# Substitutions in a minibinder against a Herbaspirillum type II secretion system protein

The target is a type II secretion system protein from Herbaspirillum.

Target sequence: MIIALSGMVLAGAGVVWSTTLQREKEEELLAIGQEVRAAIAQYYLRTPGTIKRYPPNLDALLLDSRQAAVTRHLRKIYRDPITGKANWGLISSPDGGVMGIYSLSDRAPIRRSFDGAELDLNRRKKYSDWHFQYVPNVPAFIEK

Starting binder sequence: SDEDNEIAYEKYENDAKVLIVPVAQILKLKDKKERRAELEATLKMIEKLLAQVKALFAEVQGNPKAARDTKELISIIEKLKRKTEDNI

Computed backbone of the complex, before any changes:
């Protein structure tokens, strides 16, 4: 009886610990994703001239030399906390630039419910479906 | 799957939004030769997107909401195509 009860407690503690670790990594992924999205948005919006452009690759966010004053939109290419690797999925714009990233993990997220700016992540079944991307505001006169 | 089609629809909807913005930006260019070249390049991207969304529309006919949403997206992209062509 005591050995079986101890085994049930250890199994329960193991599940709580594993879930807690995944939640922490998941929260870190969300934070990194939003930071990269914001960096892409800044690169796009600060494009010199009339036509705005996405970065050609993630490294362009680390050192943007399109203007005389060099800008760092992102301090480093973070490791994906779910996979542990610096490899990311890239979301391509129609002209071949990088408009976003996603984790290469197909593991199921624990958090399934989002609101506000993250509503598009709602009910996604895989981390690779959590897309962190910048889409510009559409001018009203074209919507007609 | 329905989930895969929903993700594809979101991608194409975002691509459409991304393409609308440069059309407005290109129309502000003063150099007529540059403006025409940029509109022609953008038109090629619009036509590619339209083909992709039409292919998705064919795949989602068994889902009334997805079919309706995808048909509406086609209409928006066709309006963007026409506006781009009219300014070339």
């Amino acid at each position: 009886m005591i050995i079986a009860l101890s085994g049930m407690v250890l199994a329960g503690a193991g599940v709580v610990w594993s879930t807690t670790l995944q939640r922490e990594k998941e929260e870190e992924l969300l934070a990194i994703g939003q930071e990269v999205r914001a960096a892409i948005a800044q690169y796009y919006l600060r494009t010199p001239g009339t036509i705005k452009r996405y970065p050609p690759n993630l490294d362009a966010l680390l050192l943007d030399s399109r203007q005389a004053a060099v800008t760092r939109h992102l301090r480093k290419i973070y490791r994906d906390p779910i996979t542990g690797k610096a490899n990311w999925g890239l979301i391509s714009s129609p002209d071949g630039g990088v408009m976003g990233i996603y984790s290469l993990s197909d593991r199921a997220p624990i958090r399934r419910s989002f609101d506000g700016a993250e509503l598009d992540l709602n009910r996604r079944k895989k981390y690779s479906d959590w897309h962190f991307q910048y889409v510009p505001n559409v001018p009203a006169f074209i919507e007609k | 799957s329905d989930e895969d089609n929903e993700i594809a629809y979101e991608k194409y909807e975002n691509d459409a939004k991304v393409l609308i913005v440069p059309v407005a930006q290109i129309l502000k260019l003063k150099d007529k030769k540059e403006r025409r070249a940029e509109l022609e390049a953008t038109l090629k991207m619009i036509e590619k997107l339209l083909a992709q969304v039409k292919a998705l529309f064919a795949e989602v006919q068994g889902n009334p909401k997805a079919a309706r949403d995808t048909k509406e997206l086609i209409s928006i992209i066709e309006k963007l195509k026409r506006k781009t062509e009219d300014n070339i």

All structures and binding outcomes described here are computed, and none has been measured.

## L19I and K28R

The starting design is the first baseline. In its helix 1, L19 rests against target P94 and K28 grazes target T50. Relative to this baseline, L19I with K28R is predicted to leave the association unaltered, and neither is kept. I19 still meets P94, as suits a similar hydrophobic side chain. R28 finds no stable partner, and binder Q25 loses its packing on target I51 and its hydrogen bond to the target K52 backbone, apparently at little cost.

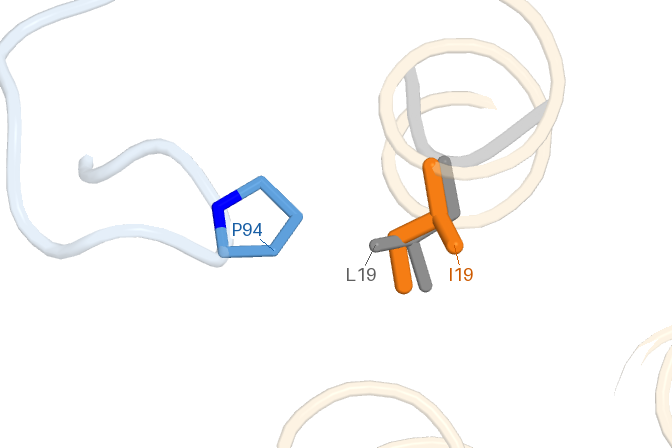
L19I beside target P94, with the old side chain in gray, the new one in orange and the target in blue. The close-ups each come from a single predicted structure, whose polar contacts are dashed; only those that persist from model to model count as bonds in the text.

## D15L, V18I and V21N

In the middle of helix 1, D15 touches target P94, V18 sits against target Y54, P94 and M99, and V21 meets target P136. Together, D15L, V18I and V21N are a large predicted loss for binding. The new residues keep these partners and N21 adds a hydrogen bond to the target N137 backbone, while binder K11 leaves target I91 and S92. Placing a polar amide against a proline ring may be costly, but the three effects cannot be separated.

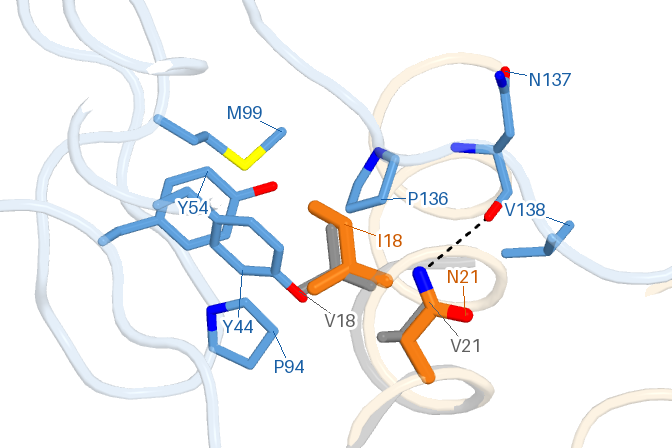
V18I and V21N among target Y54, P94, M99, P136 and N137.

## E6V, I7A and V18G

Binder E6 brushes target R124, I7 lies against target D129, and V18 covers target Y54, P94 and M99. Due to E6V, I7A and V18G, the modelled interaction is severely undermined. V6 and A7 have no lasting contacts, and G18 scarcely reaches P94. Binder E3 and K11 also lose packing, although Q25 gains a hydrogen bond to target Y44. Glycine probably both empties a hydrophobic site and loosens the helix, with the shorter A7 perhaps adding to the damage.

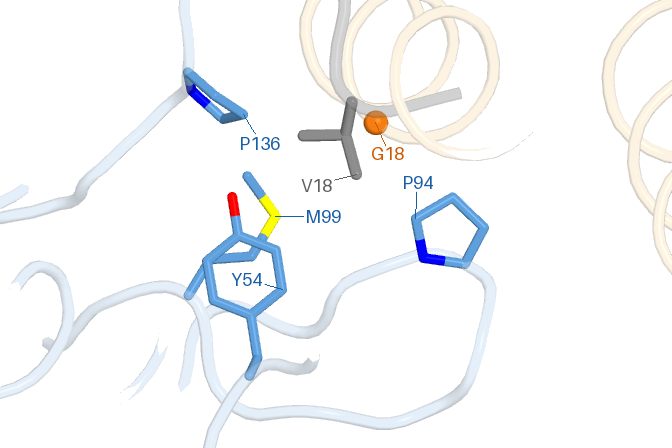
V18G with target Y54, P94, M99 and P136.

## I7M and K11E

Binder I7 contacts target D129, while K11 lies along target I91 and hydrogen-bonds to the S92 backbone. Relative to the baseline, I7M with K11E weakens the predicted association. M7 still reaches D129, but E11 holds neither of the lysine's contacts. Glutamate cannot donate a hydrogen bond, and it may also bring unfavorable negative charge near D129, though a contribution from methionine is not excluded.

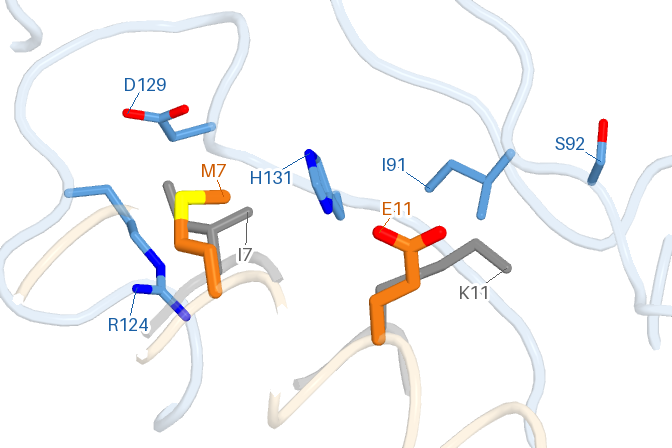
I7M and K11E near target I91, S92, R124 and D129.

## E10K, L19Y and Q25N

Binder E10 forms a salt bridge with target R124, and L19 touches target P94. Q25, late in helix 1, nestles against the target loop T50, I51 and K52 and bonds to the K52 backbone. E10K, L19Y and Q25N amount to a large loss for predicted binding. K10 pairs with target D120 instead, Y19 stays on P94, and the shorter N25 reaches only T50, bonding to its backbone. Binder K11, L29 and E38 also lose packing, which suggests a broad disturbance that cannot be assigned to one substitution.

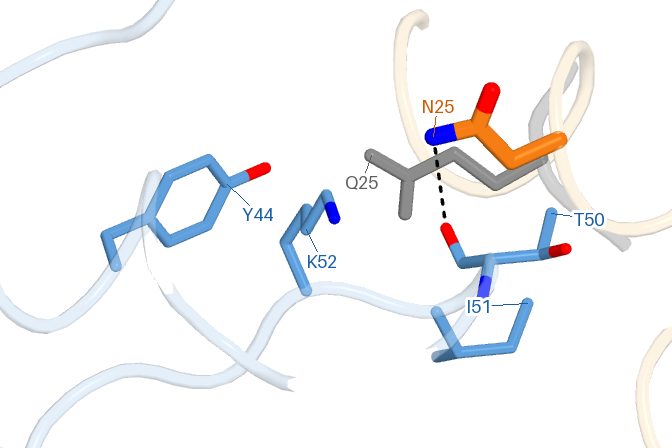
Q25N beside target Y44, T50, I51 and K52.

## E3Y and L80I

Near the start of helix 1, E3 packs and forms a salt bridge with target K125. L80, in helix 3, only skims target I142. Due to E3Y and L80I, the computed interaction is reinforced, and this mutant becomes the baseline. Y3 lies against target R124, K125 and D129 and hydrogen-bonds to both D129 and the K125 backbone. Binder I7 now also reaches R124, whereas I80 has no persistent contact. Tyrosine is the likelier cause, since its ring can cover the aliphatic stems of basic residues while its hydroxyl serves polar partners.

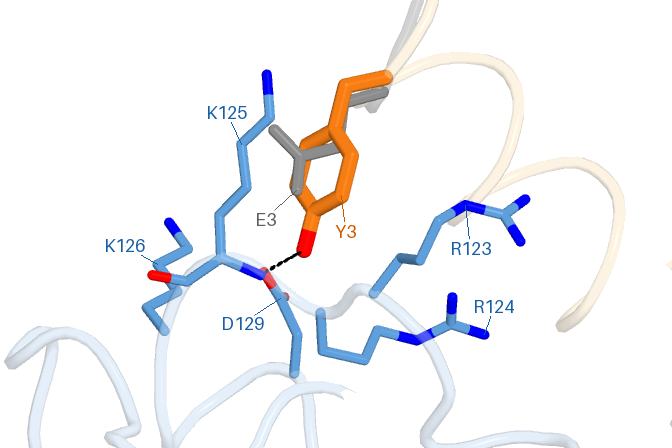
E3Y with target R123, R124, K125, K126 and D129.

## P22Q, I26A and I80L

Binder P22, within helix 1, and I80 make no regular target contact, while I26 leans on target I51. Relative to the baseline, P22Q, I26A and the reversion I80L strengthen the predicted association, and all three are carried forward. Q22 just reaches target R53, A26 only grazes I51, and L80 stays clear of the target. Binder Q25 trades packing on target T50 for a hydrogen bond to target Y44. These modest changes hardly explain the gain; removing a proline may let the helix sit better against the loop.

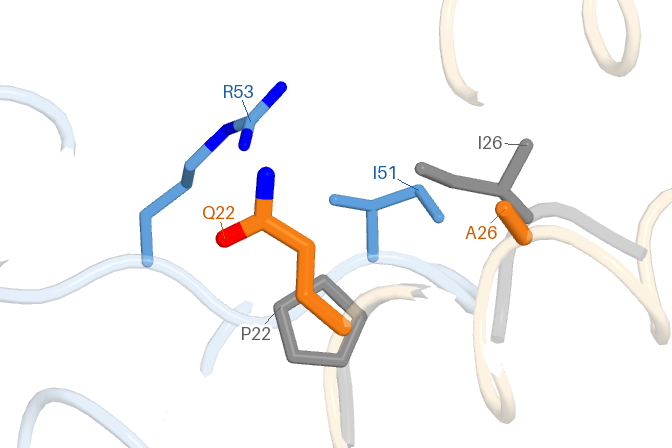
I26A and P22Q near target I51 and R53.

## K11T, Q25D and R82K

Binder K11 engages target I91 and S92, Q25 bonds to target Y44 and K52 and packs with I51, and R82 in helix 3 has no target partner. K11T, Q25D and R82K are predicted to be binding-neutral, so the baseline stands. T11 and K82 make no stable contacts, D25 only brushes the loop, and binder K28 settles on target T50. The hydrogen bonds from positions 11 and 25 thus appear dispensable, perhaps with some compensation from K28.

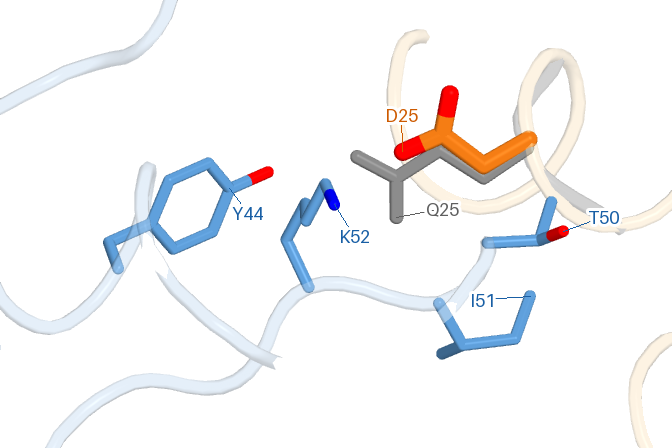
Q25D beside target Y44, T50, I51 and K52.

## Q25R and E38V

Binder Q25 contacts target Y44, I51 and K52. E38 approaches the same loop from helix 2, touching target I51 and forming a salt bridge with R53. Due to Q25R and E38V, the predicted interaction is badly undermined. The mutant cannot be placed reliably on the target, so its contacts are unknown. Adding a positive charge and removing a negative one beside K52 and R53 is a plausible cause.

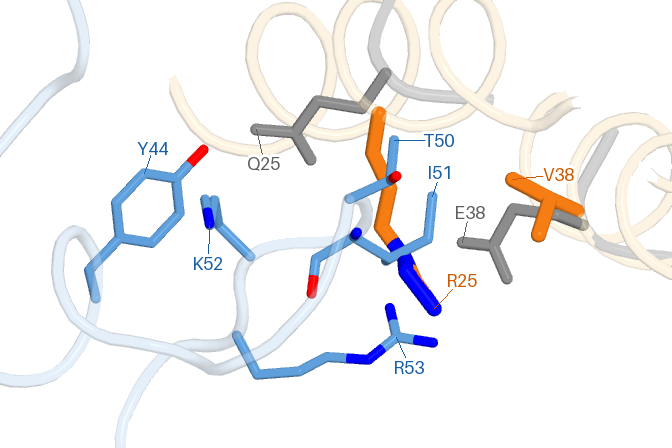
Q25R and E38V, superimposed on the baseline pose, with target Y44, T50, I51, K52 and R53.

## K11S and A26L

Binder K11 contacts target I91 and the S92 backbone, and A26 lies at the edge of target I51. Relative to the baseline, K11S with A26L does not alter the modelled association, and the pair is not retained. S11 loses the lysine's contacts. L26 packs against I51 and binder K28 gains target T50, but binder L29 leaves T50 and E38 leaves I51. Extra bulk at position 26 seems merely to redistribute packing around the loop.

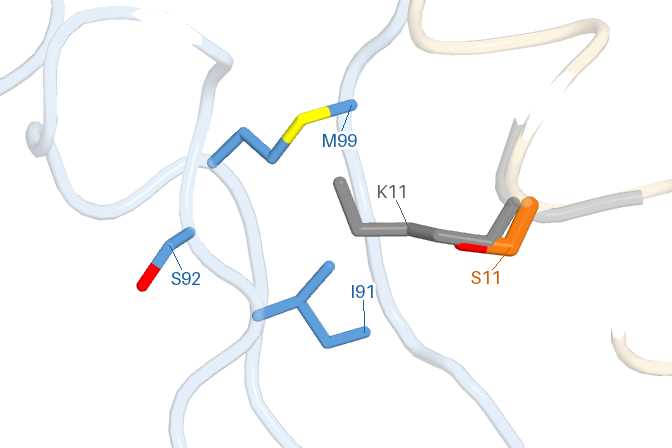
K11S near target I91, S92 and M99.

## Q25N, L29Y and E38P

All three binder positions meet one target loop: Q25 at I51 and K52, L29 (just past helix 1) at T50 and I51, and E38 at I51 and R53. Q25N, L29Y and E38P are a large predicted loss for binding. No dependable binding arrangement emerges. Proline removes the salt bridge and may distort helix 2, and tyrosine may crowd the loop, but these remain conjectures.

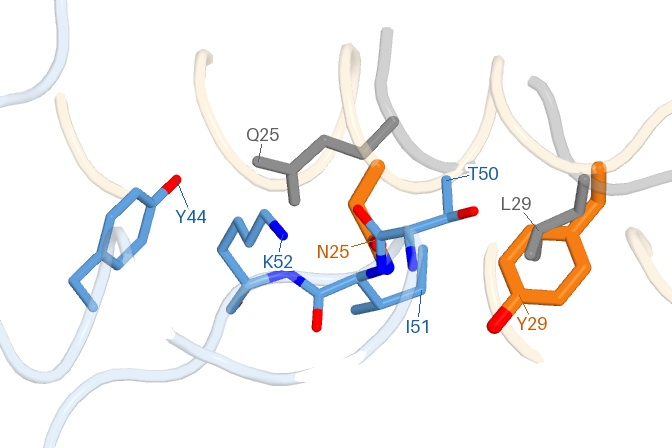
Q25N and L29Y, overlaid on the baseline pose, beside target Y44, T50, I51 and K52.

## E10Y and L19R

Binder E10 pairs with target R124 while lying near the like-charged target D120, and L19 rests on target P94. Due to E10Y and L19R, the computed interaction is undermined. Y10 scarcely touches R124, although R19 stays against P94. Binder D15 leaves P94, V18 leaves target Y54, and K11 loses its bond to target S92. Larger side chains at either position may shift the middle of the helix.

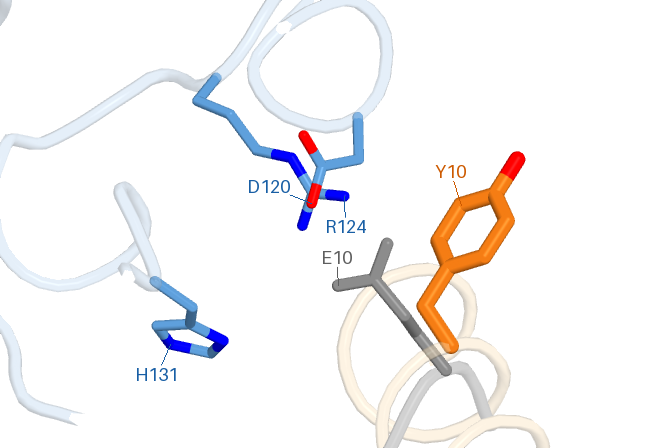
E10Y with target D120, R124 and H131.

## L19I and M45G

Binder L19 contacts target P94, and M45 reaches from helix 2 to target P94 and D95. Relative to the baseline, L19I with M45G leaves the predicted association unchanged, and neither is adopted. I19 keeps P94, G45 loses both contacts, and binder Q22 gains a hydrogen bond to D95. The methionine's packing appears to be peripheral or readily replaced.

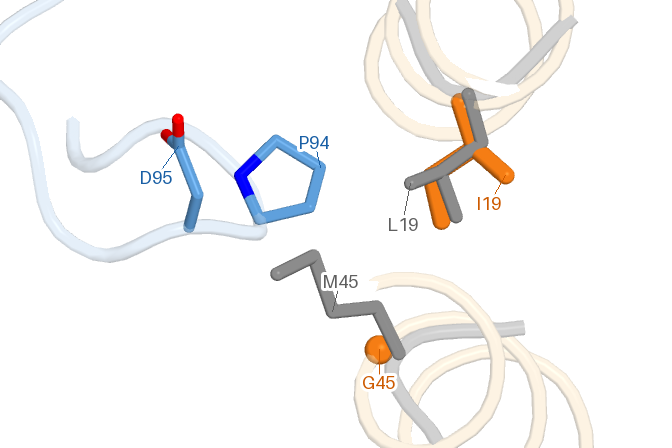
M45G and L19I near target P94 and D95.

## Q25D, A51K and R68K

Binder Q25 contacts target Y44, I51 and K52, whereas binder A51 in helix 2 and R68 in helix 3 have no target partners. Q25D, A51K and R68K are binding-neutral in the model, leaving the baseline in place. Neither new lysine engages the target. D25 again only skims the loop as binder K28 moves onto target T50. A negative charge near this basic loop may offset the lost hydrogen bonds.

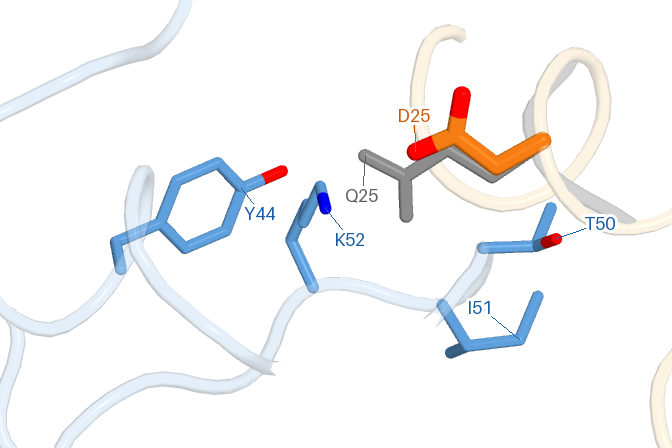
Q25D with target Y44, T50, I51 and K52.

## D15N and A24P

In helix 1, D15 touches target P94 and A24 makes glancing contact with target P139. With D15N and A24P, the predicted interaction is undisturbed, and the baseline is kept. N15 remains on P94, suggesting that charge is unnecessary there, and P24 has no stable contact. Binder Q25 and K28 take up target T50 as L29 releases it, and K11 leaves target I91 and S92. The tolerance of this proline cautions against assuming that helix regularity explains the earlier gain.

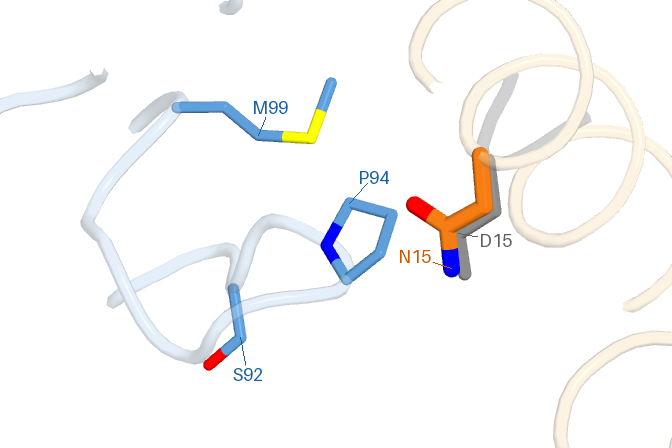
D15N near target S92, P94 and M99.

## E10A, V18A and Q25A

Binder E10 pairs with target R124, V18 lies on target Y54 and P94, and Q25 bonds to target Y44 and K52. Relative to the baseline, E10A, V18A and Q25A do not alter the computed association, and none is kept. A10 grazes R124, A18 retains P94, and A25 rests on target T50. Alanine's helix preference and relief of repulsion from target D120 may balance the losses. The earlier setbacks at these positions probably reflect the particular replacements or their companion substitutions.

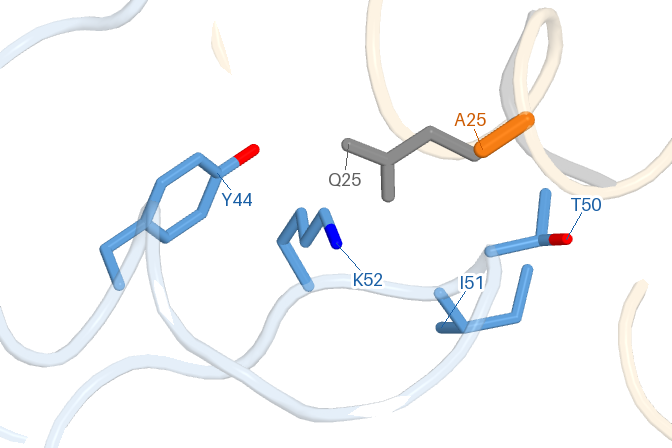
Q25A beside target Y44, T50, I51 and K52.

## Y3R, I7R and A26S

Binder Y3 packs and hydrogen-bonds with target K125 and D129, I7 touches target R124 and D129, and A26 brushes target I51. Y3R, I7R and A26S are predicted to be binding-neutral and are not carried forward. R3 lies near the like-charged target K125 and K126. R7, though close to R124, forms a salt bridge with D129 and hydrogen-bonds to its backbone and to target H131. S26 still only grazes I51. The new bonds from R7 may make up for the missing tyrosine.

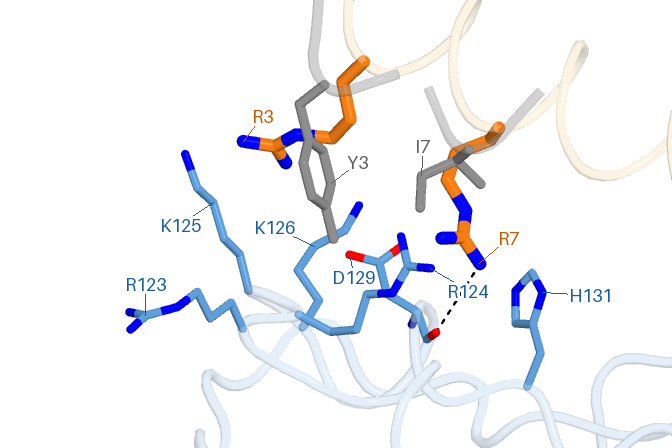
Y3R and I7R with target R124, K125, K126, D129 and H131.

## Y3D, I7L and Q25D

Binder Y3 and I7 together cover target R124, K125 and D129, while Q25 engages target Y44, I51 and K52. Under Y3D, I7L and Q25D, the modelled interaction is undisturbed, so the baseline remains. D3 forms a salt bridge with K125, L7 keeps D129, and D25 sits lightly on the loop as binder K28 meets target T50. Ion pairing seems able to stand in for tyrosine here, which tempers the credit given to E3Y.

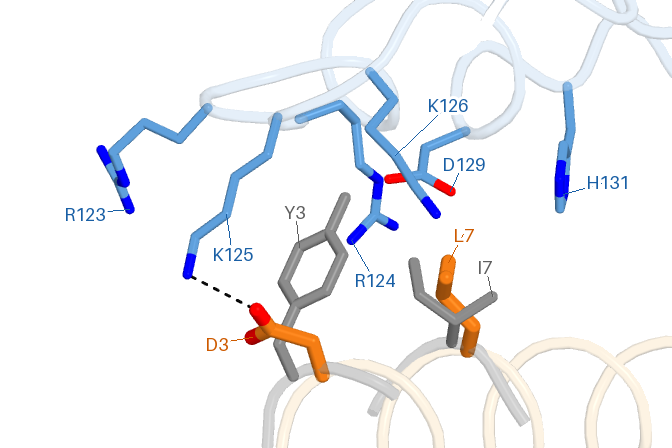
Y3D and I7L with target R124, K125, K126 and D129.

## E10D, V18F and M45R

Binder E10 pairs with target R124, V18 contacts target Y54 and P94, and M45 contacts target P94 and D95. Relative to the baseline, E10D, V18F and M45R leave the predicted association unaltered and are not adopted. D10 preserves the salt bridge, and F18 spreads over target Y54, S93, P94 and D95. R45 keeps the methionine's partners but approaches the like-charged target R53. The site evidently has room for a ring, though any benefit may be cancelled by that repulsion.

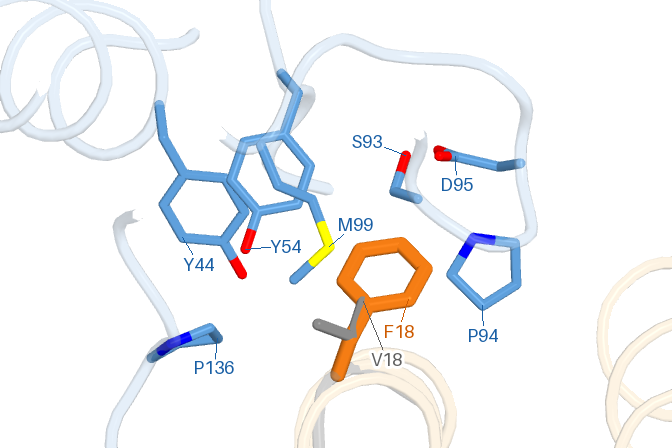
V18F among target Y54, S93, P94, D95 and M99.

## The final design and the target's preferences

The best design carries E3Y, P22Q and I26A. It is predicted to bind far better than the starting design, with a confidently modelled interface.

Final binder sequence: SDYDNEIAYEKYENDAKVLIVQVAQALKLKDKKERRAELEATLKMIEKLLAQVKALFAEVQGNPKAARDTKELISIIEKLKRKTEDNI

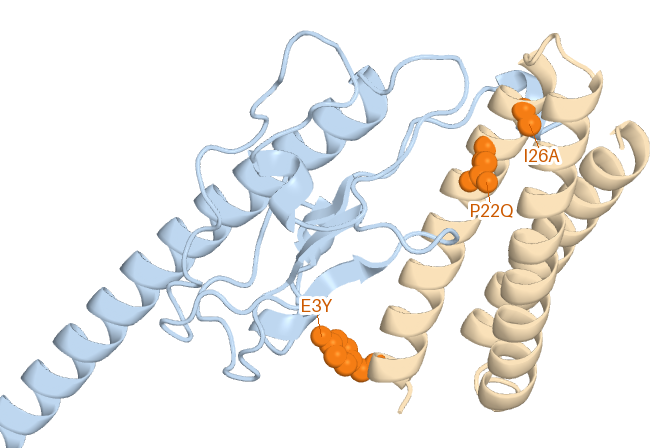
The final complex, with the target in pale blue, the binder in pale orange and side chains that differ from the start as orange spheres.

The predictions favor a long helix bridging two charged target regions across a largely nonpolar center. Because substitutions were always combined, the preferences at single positions are inferences.

At target R124, K125 and D129, tyrosine at binder position 3 accompanies a gain, although aspartate or arginine is tolerated alongside changes at position 7. That position accepts isoleucine, leucine or arginine. Position 10 suits an acid or alanine, whereas lysine and tyrosine appear only in mutants predicted to be weaker. Position 11 tolerates small polar residues, but glutamate is suspect.

In the center, the predictions favor a hydrophobic side chain at binder position 18, from alanine to phenylalanine, and leucine or isoleucine at 19, both against target P94. Glycine at 18 and tyrosine or arginine at 19 are best avoided, and isoleucine at 18 remains in doubt. Binder V21 is best left nonpolar against target P136. Binder N14, K17 and I20 line target V135, V138 and I142 but are untested.

At the target loop from T50 to R53, the favored binder has glutamine at 22 and alanine at 26, and retains L29 and the acidic E38. Position 25 accepts glutamine, aspartate or alanine, while asparagine and arginine occur only with large predicted losses. Both mutants that replace E38 along with Q25 lose a reliable pose, so the predictions argue most strongly against changing these two together.